Biochemist: The target is coenzyme PQQ synthesis protein D (PqqD) from an unclassified Roseburia, possibly just one domain of it. The site is a largely helical surface with adjoining loops.

The target sequence: MNTTKNYQLRQAAGEYWLIRMDQQRFVYEKPIMLNEVGAMIWQQYMQGQTEKGIAALLQQTYGIDDQEAYQDVQQFIRQLREQGII

The starting nanobody, numbered sequentially rather than by an antibody scheme: QVQLVESGGGLVQAGGSLRLSCAASGRNFSTYVMGWFRQAPGKEREFVAAINMLNGRTYYADSVKGRFTISRDNAKNTVYLQMNSLKPEDTAVYYCAATRFASIGDFKPEDARYWGQGTQVTVSS

Predicted starting complex, target first:
């Protein structure tokens, strides 16, 4: 039942960062860097978009094949789950 | 079929230089992160350097900062690793890798989608 982790996306120094936000200010956890596409998937996913909807956005934005975009979104979300971020 | 083909490895004396190339084919890699890992005998594969092919940002392991430079040529789908001031501890098989264009920036081997076959770099003292 770990659904209370709170990550917020920040843009700093030309990079995107997921920063864990806890009630304790001194949580010793290194920020997680995302590339631009990863940051876009994160933002859309946190807004409640489906993986298929996000893949369609990636195809529209970058011209990527439907199947490849969907696989990339699925893999990115799986990575987030495996690392305990979501 | 996607292929990553490394070249430029070899034997060099400590303090010398080598330039590795990785030619990618089989798709457009302009939205990928591409880079280099290395594996010394008896060790796990470790990150060396990467470049975001979309925006040109570069990333380096602390052990190579200031000595190695990664660069790209998107028109050729090619990345380069200029290795200067080589040390015996740089001896390893160097692998080109490409990760999906959506990426979490840990630069771990399991994040790579495609791998090259590797090229041997040997630095003698």
């Amino acid at each position: 039942m770990n659904t209370t982790k709170n990550y917020q996306l920040r843009q700093a120094a030309g990079e995107y960062w997921l920063i864990r936000m806890d009630q304790q200010r001194f949580v010793y956890e290194k920020p997680i860097m995302l590339n631009e596409v990863g940051a876009m998937i994160w933002q859309q996913y946190m807004q409640g978009q489906t993986e298929k909807g996000i893949a369609a956005l990636l195809q529209q934005t970058y011209g990527i094949d439907d199947q490849e975009a969907y696989q990339d979104v699925q893999q990115f979300i799986r990575q987030l789950r495996e690392q305990g971020i979501i | 079929q996607v292929q990553l083909v490394e070249s430029g490895g070899g034997l060099v004396q400590a303090g010398g230089s080598l330039r590795l190339s990785c030619a990618a084919s089989g798709r457009n890699f302009s939205t990928y992160v591409m880079g280099w890992f290395r594996q010394a005998p008896g060790k796990e594969r470790e990150f060396v350097a990467a470049i975001n092919m979309l925006n040109g940002r570069t990333y380096y392991a602390d052990s190579v900062k200031g000595r190695f430079t990664i660069s790209r040529d998107n028109a050729k789908n090619t990345v380069y690793l200029q290795m200067n001031s080589l040390k015996p501890e740089d001896t390893a098989v160097y692998y080109c890798a490409a990760t999906r264009f959506a990426s979490i920036g840990d630069f771990k081997p399991e994040d790579a989608r495609y791998w090259g076959q590797g090229t041997q770099v040997t630095v003698s003292s």

How do they meet?

Structural biologist: All structures and outcomes here are computed, not measured. The binder's R27, R57 and R100 form salt bridges with target E68, E15 and D72 respectively, while its I104 rests against target F76, Q79, L80 and Q83. Each mutant is compared with the best design so far, the template.

Biochemist: If the template acquires R27G+Y32G+L54R+S103D, which way does binding move?

Structural biologist: Downward, most likely. In the template, R27 and Y32 of CDR1 both hold target E68, which glycines have no side chains to reach. The mutant cannot be placed reliably, so I can't assign blame among the edits.

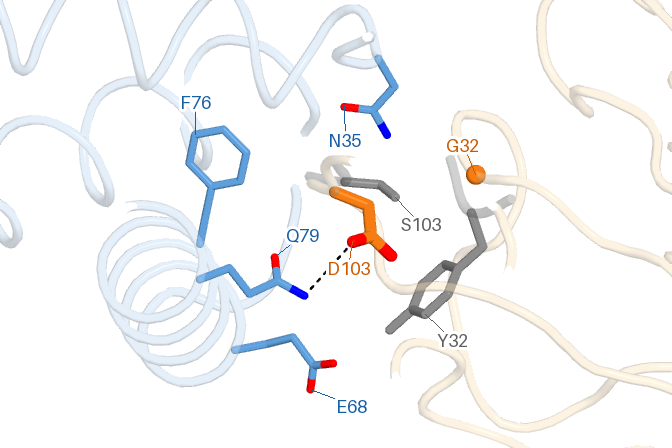
S103D and Y32G with target N35, E68, F76 and Q79; old side chains are gray, new ones orange and target residues blue. Each close-up shows one of several predicted models, with close polar atoms joined by dashes; some don't hold up in repeat predictions, and the text doesn't count them.

Biochemist: Is L54F+Y59W+S103G going to bind worse?

Structural biologist: Yes, it is predicted to. Tryptophan lacks the hydroxyl that CDR2's Y59 offers target E15, and glycine may loosen CDR3. Both explanations are guesses, since no dependable pose emerges.

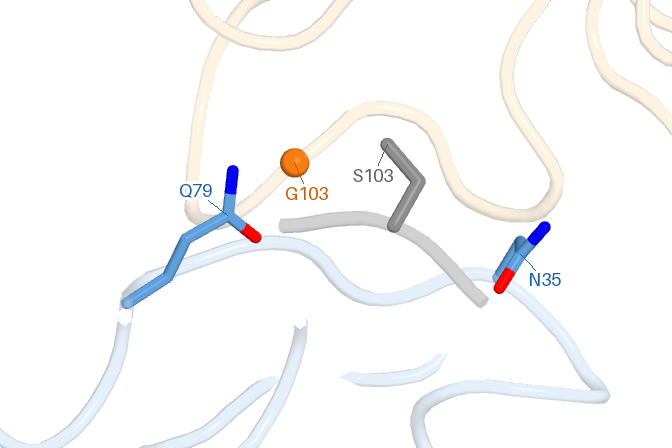
S103G with target N35 and Q79.

Biochemist: Suppose L54P+F101R+D106P goes in. What happens to binding?

Structural biologist: It likely improves, and this becomes the template. The binder shifts, and CDR3 position 101 trades packing against target V37 and D72 for a backbone hydrogen bond to target N35, which binder S103 now bonds too. Arginine may suit the acidic surroundings, and the prolines, which make little contact, may stiffen their loops. No edit is isolated.

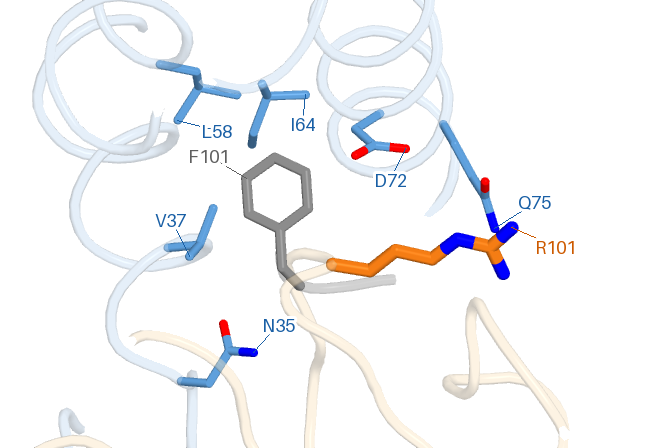
F101R with target N35, V37, I64 and D72.

Biochemist: Does T31W make the binder stick better?

Structural biologist: No, predicted binding is worse. This CDR1 position goes from no stable contact to lying against target V37 and I64, but the pose moves: binder R100 loses target Y62, and binder R113 stops packing against target E68. The bulky ring may displace more than it adds.

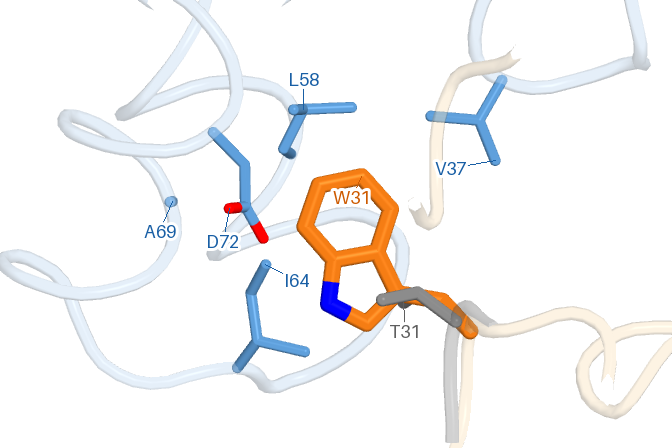
T31W with target V37, I64 and D72, the old binder overlaid on the new pose.

Biochemist: Would I regret ordering A102W?

Structural biologist: Probably; modelled binding is far worse. CDR3's A102 tucks its methyl against target V37 and F76. With tryptophan there is no trustworthy pose, which suggests too little room.

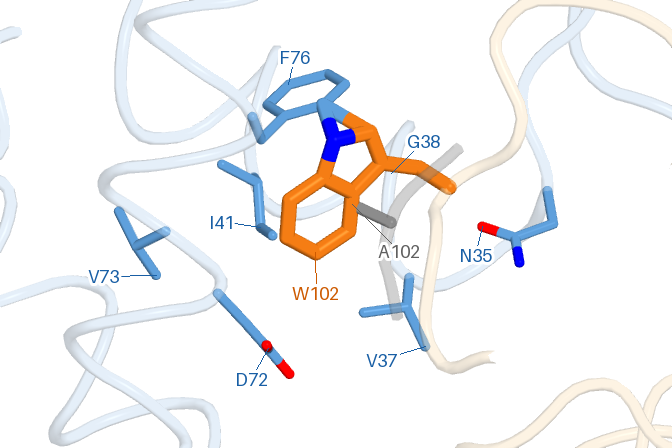
A102W with target V37, G38, I41 and F76.

Biochemist: If the binder carries R27G+I104L+R113L, does binding strengthen?

Structural biologist: No, it is expected to weaken sharply. Binder R27 and R113 give up salt bridges to target E68, and R113 another to target D72, although binder R100 picks up E68. Leucine at 104 keeps target L34, F76 and Q79 but misses L80 and Q83. Both lost charge and altered branching could matter.

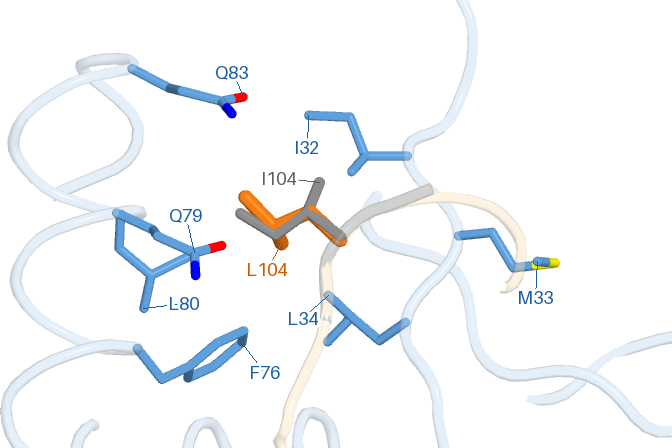
I104L with target L34, F76, Q79, L80 and Q83.

Biochemist: Where does binding go with R101H+A102Q+G105I?

Structural biologist: Far downward, most likely. The pose shifts, binder 101 and 103 lose backbone hydrogen bonds to target N35, and binder 105 loses its backbone pairing with target M33. Glutamine also abandons alanine's packing against target V37 and F76. Larger residues at 102 and 105 may keep CDR3 from lying close.

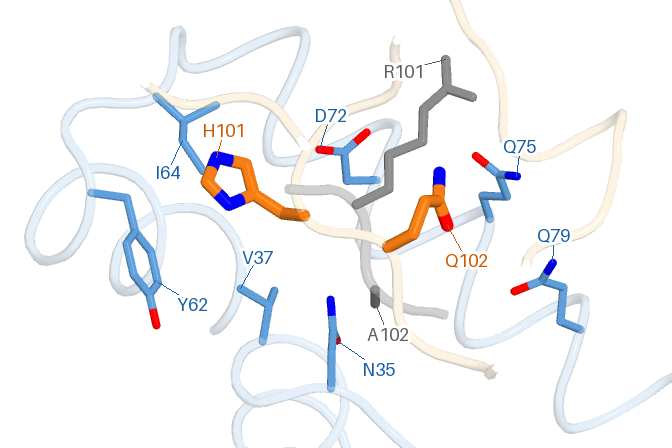
R101H and A102Q with target N35, V37, D72 and Q79.

Biochemist: Will M53F+Y59R bind worse?

Structural biologist: No, better by prediction, so both CDR2 edits carry forward. F53 settles against target V37 and Y62, where methionine has no lasting contact. R59 only grazes target E15, but binder N52 gains a hydrogen bond to it. The added aromatic packing is a plausible cause, though the edits aren't separated.

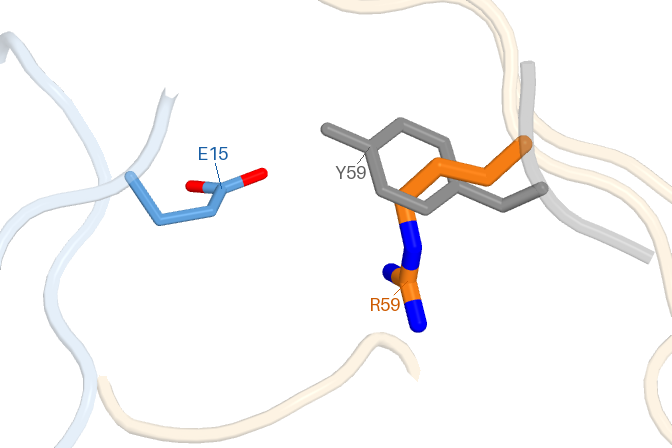
Y59R with target E15.

Biochemist: What happens if Y32L+S103G is introduced?

Structural biologist: Binding probably weakens a lot. Binder 32 has no consistent contact either way. G103 keeps its backbone bonds to target N35 but loses the side-chain one, and the shifted pose separates binder R27 from target E68 and binder F53 from target V37. Glycine's flexibility could be responsible, or Y32 may support the loops.

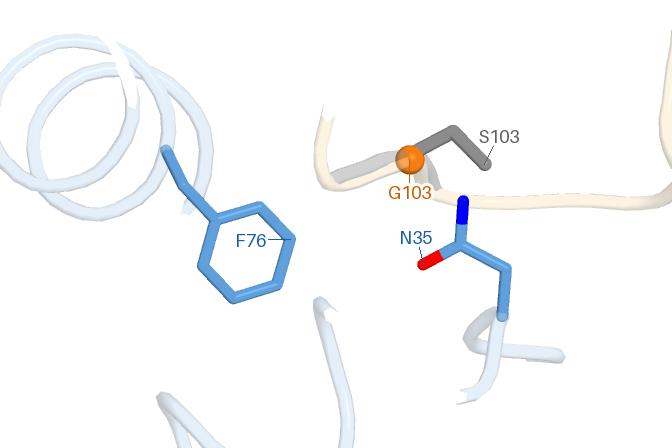
S103G with target N35 and F76.

Biochemist: Does R27I+R59K+R100K+I104L improve the grip?

Structural biologist: No, computed binding is much worse, and no convincing pose is found. Isoleucine cannot keep binder R27's salt bridge to target E68, and leucine reshapes the side chain facing target L34 and F76. An earlier losing mutant also combines I104L with removal of R27, so the two remain entangled.

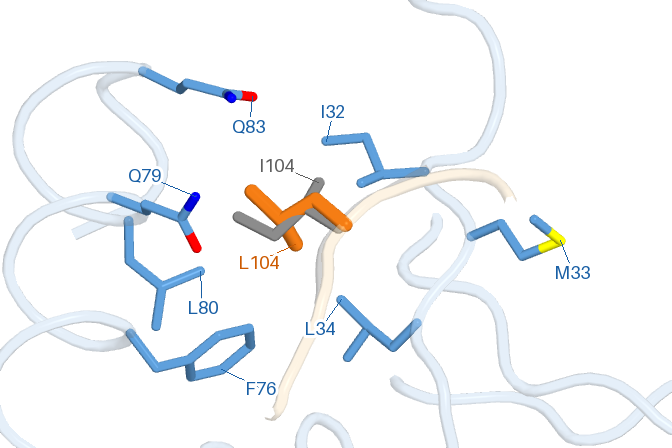
I104L with target L34, F76, Q79 and Q83.

Biochemist: Is S103R an order I'd regret?

Structural biologist: Not really; predicted binding is about unchanged, and the template stays. Arginine keeps the backbone bonds to target N35 and replaces serine's side-chain bond with packing. Binder I104 gains target L80 while some CDR2 contacts drop away. Serine's hydroxyl appears dispensable.

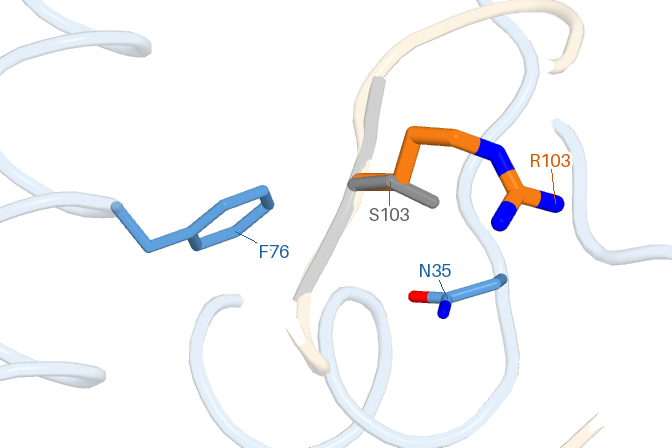
S103R with target N35 and F76.

Biochemist: Would binding get stronger with R100Y+R101N?

Structural biologist: No, it is predicted to fall steeply. In the template, R100 lies against target Q75, while R101 packs against target I64 and forms salt bridges with target E68 and D72. The mutant's placement is uncertain, but removing positive charge beside that acidic pair is a reasonable suspect.

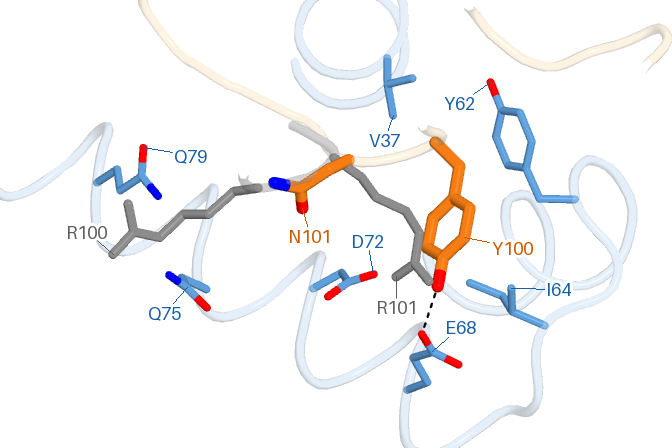
R101N and R100Y with target I64, E68, D72 and Q75.

Biochemist: Say the template acquires V33D. Which direction then?

Structural biologist: Upward, most likely, and the edit is kept. CDR1's valine only brushes target N35, whereas aspartate hydrogen-bonds to it, a carboxylate being a natural partner for an amide. Binder A102 also gains a backbone bond to target Q79, and binder I104 reaches target L80, suggesting a better-seated CDR3.

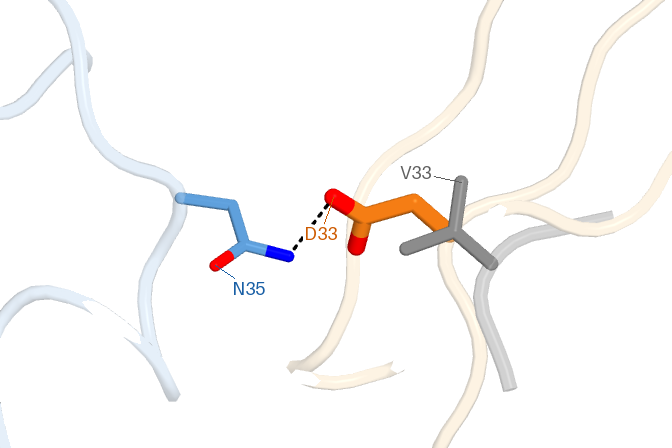
V33D with target N35.

Biochemist: Is R59Y+T99S+S103Y+P109A going to bind worse?

Structural biologist: No, it is modelled to bind better and becomes the template. Restored Y59 exchanges a salt bridge with target E15 for a hydrogen bond, and packs against both E15 and target M33. Y103 lies against target N35, retaining a backbone bond, and binder N55 gains a bond to target G14's backbone. Binder 99 and 109 make no persistent contact. The tyrosines may supply the gain, but neither is tested alone.

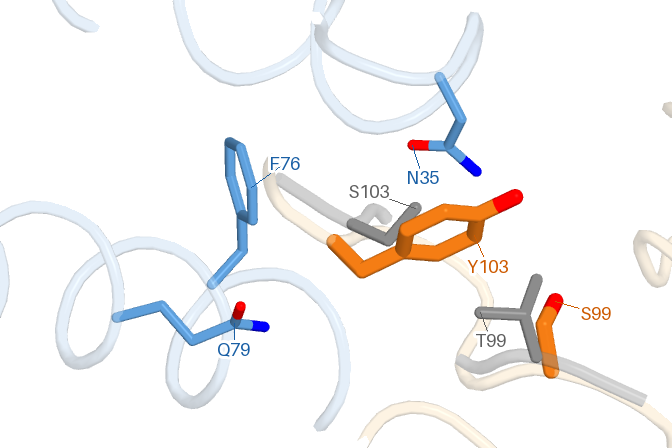
S103Y and T99S with target N35, F76 and Q79.

Biochemist: Suppose the edits are P54T+Y59F+R101K. What follows?

Structural biologist: Binding probably weakens. T54 adds a hydrogen bond to target E36, but F59 lets go of target E15, and K101, though still positive, loses the salt bridges to target E68 and D72. Arginine's broad guanidinium may span that pair better than lysine's amine.

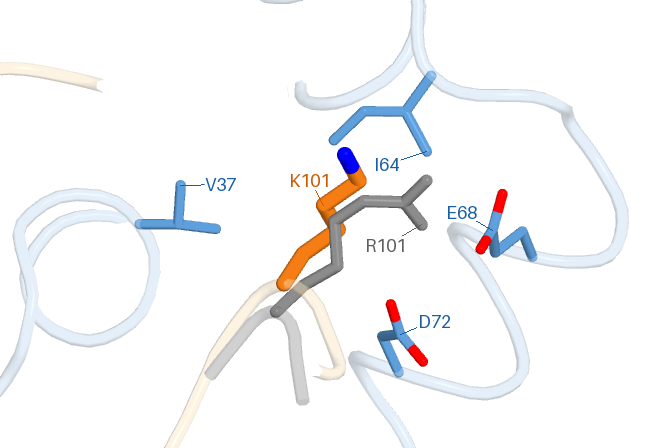
R101K with target V37, I64, E68 and D72.

Biochemist: Does A102T help it stick?

Structural biologist: No, predicted binding is far worse. Threonine keeps alanine's contacts with target V37, F76 and Q79 and even adds hydrogen bonds to target D72 and Q75. However, binder Y103 loses its backbone bond to target N35, and binder N55 its bond to target G14. As with tryptophan and glutamine, I infer that extra bulk fits poorly here.

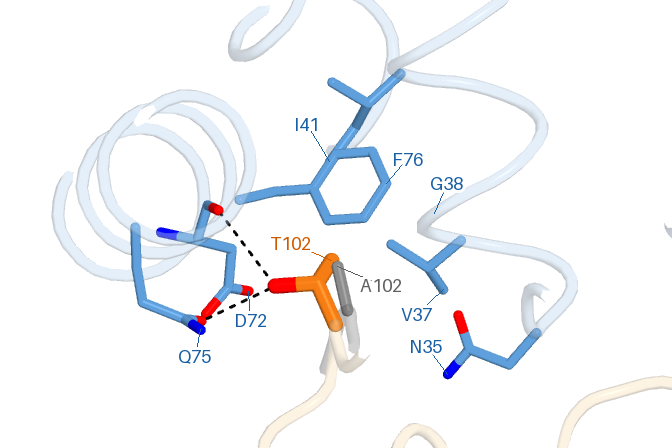
A102T with target N35, V37, D72, Q75 and F76.

Biochemist: Would I regret R57P, binding-wise?

Structural biologist: Not really; expected binding is about level, and the template keeps R57. Proline rests against target G14, giving up the salt bridge to target E15 and the bond to target A13's backbone. The contacts don't explain why this costs so little.

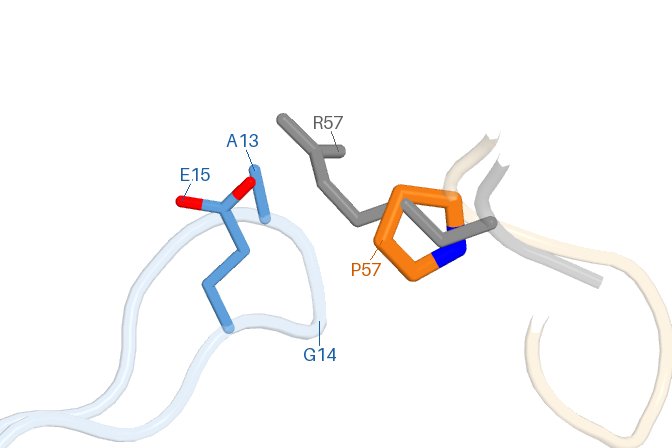
R57P with target A13, G14 and E15.

Biochemist: If the binder carries Y32G+F53W+Y59Q+R101Y, is binding stronger?

Structural biologist: No, it likely weakens. Y101 hydrogen-bonds to target E68 but cannot form arginine's salt bridges. W53 loses target Y62, Q59 loses target E15 and M33, and G32 gives up a faint touch on target E68. Binder D33 also releases target N35. New contacts from binder S30 and T31 apparently don't compensate.

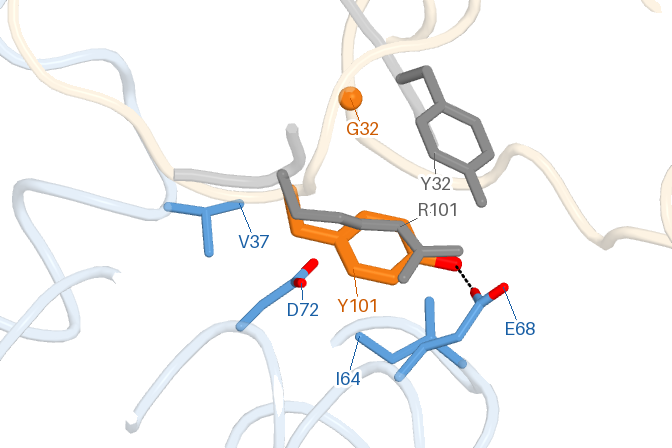
R101Y and Y32G with target V37, I64, E68 and D72.

Biochemist: Which design is best overall?

Structural biologist: The one carrying V33D+M53F+L54P+T99S+F101R+S103Y+D106P+P109A. It is predicted to bind far better than the start, with a confidently modelled interface.

Its sequence: QVQLVESGGGLVQAGGSLRLSCAASGRNFSTYDMGWFRQAPGKEREFVAAINFPNGRTYYADSVKGRFTISRDNAKNTVYLQMNSLKPEDTAVYYCAASRRAYIGPFKAEDARYWGQGTQVTVSS

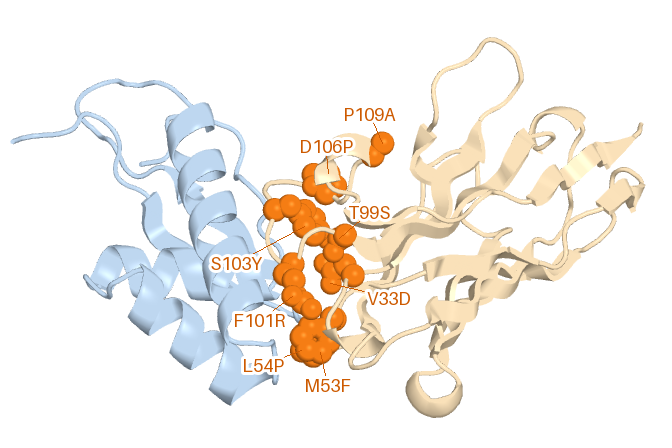
The whole final complex, target pale blue and binder pale orange, with side chains that differ from the start as orange spheres.

Biochemist: So what does this target want from a binder?

Structural biologist: The predictions favor a close-fitting CDR3: arginine at 101 for target E68 and D72, a small alanine at 102 against target V37 and F76, isoleucine at 104 against target L34, F76 and L80, and glycine at 105 pairing with target M33's backbone. Binder 103 accepts serine, arginine or tyrosine, each with a backbone bond to target N35.

Around that loop, they favor aspartate at 33 for target N35, phenylalanine at 53 against target Y62, tyrosine at 59 for target E15 and M33, and arginine at 113 for target D72. Binder R57 appears replaceable.

Above all, they argue against enlarging binder 102. They also disfavor glycine at 103, leucine at 104 and replacing R101, though those warnings come only from combined edits.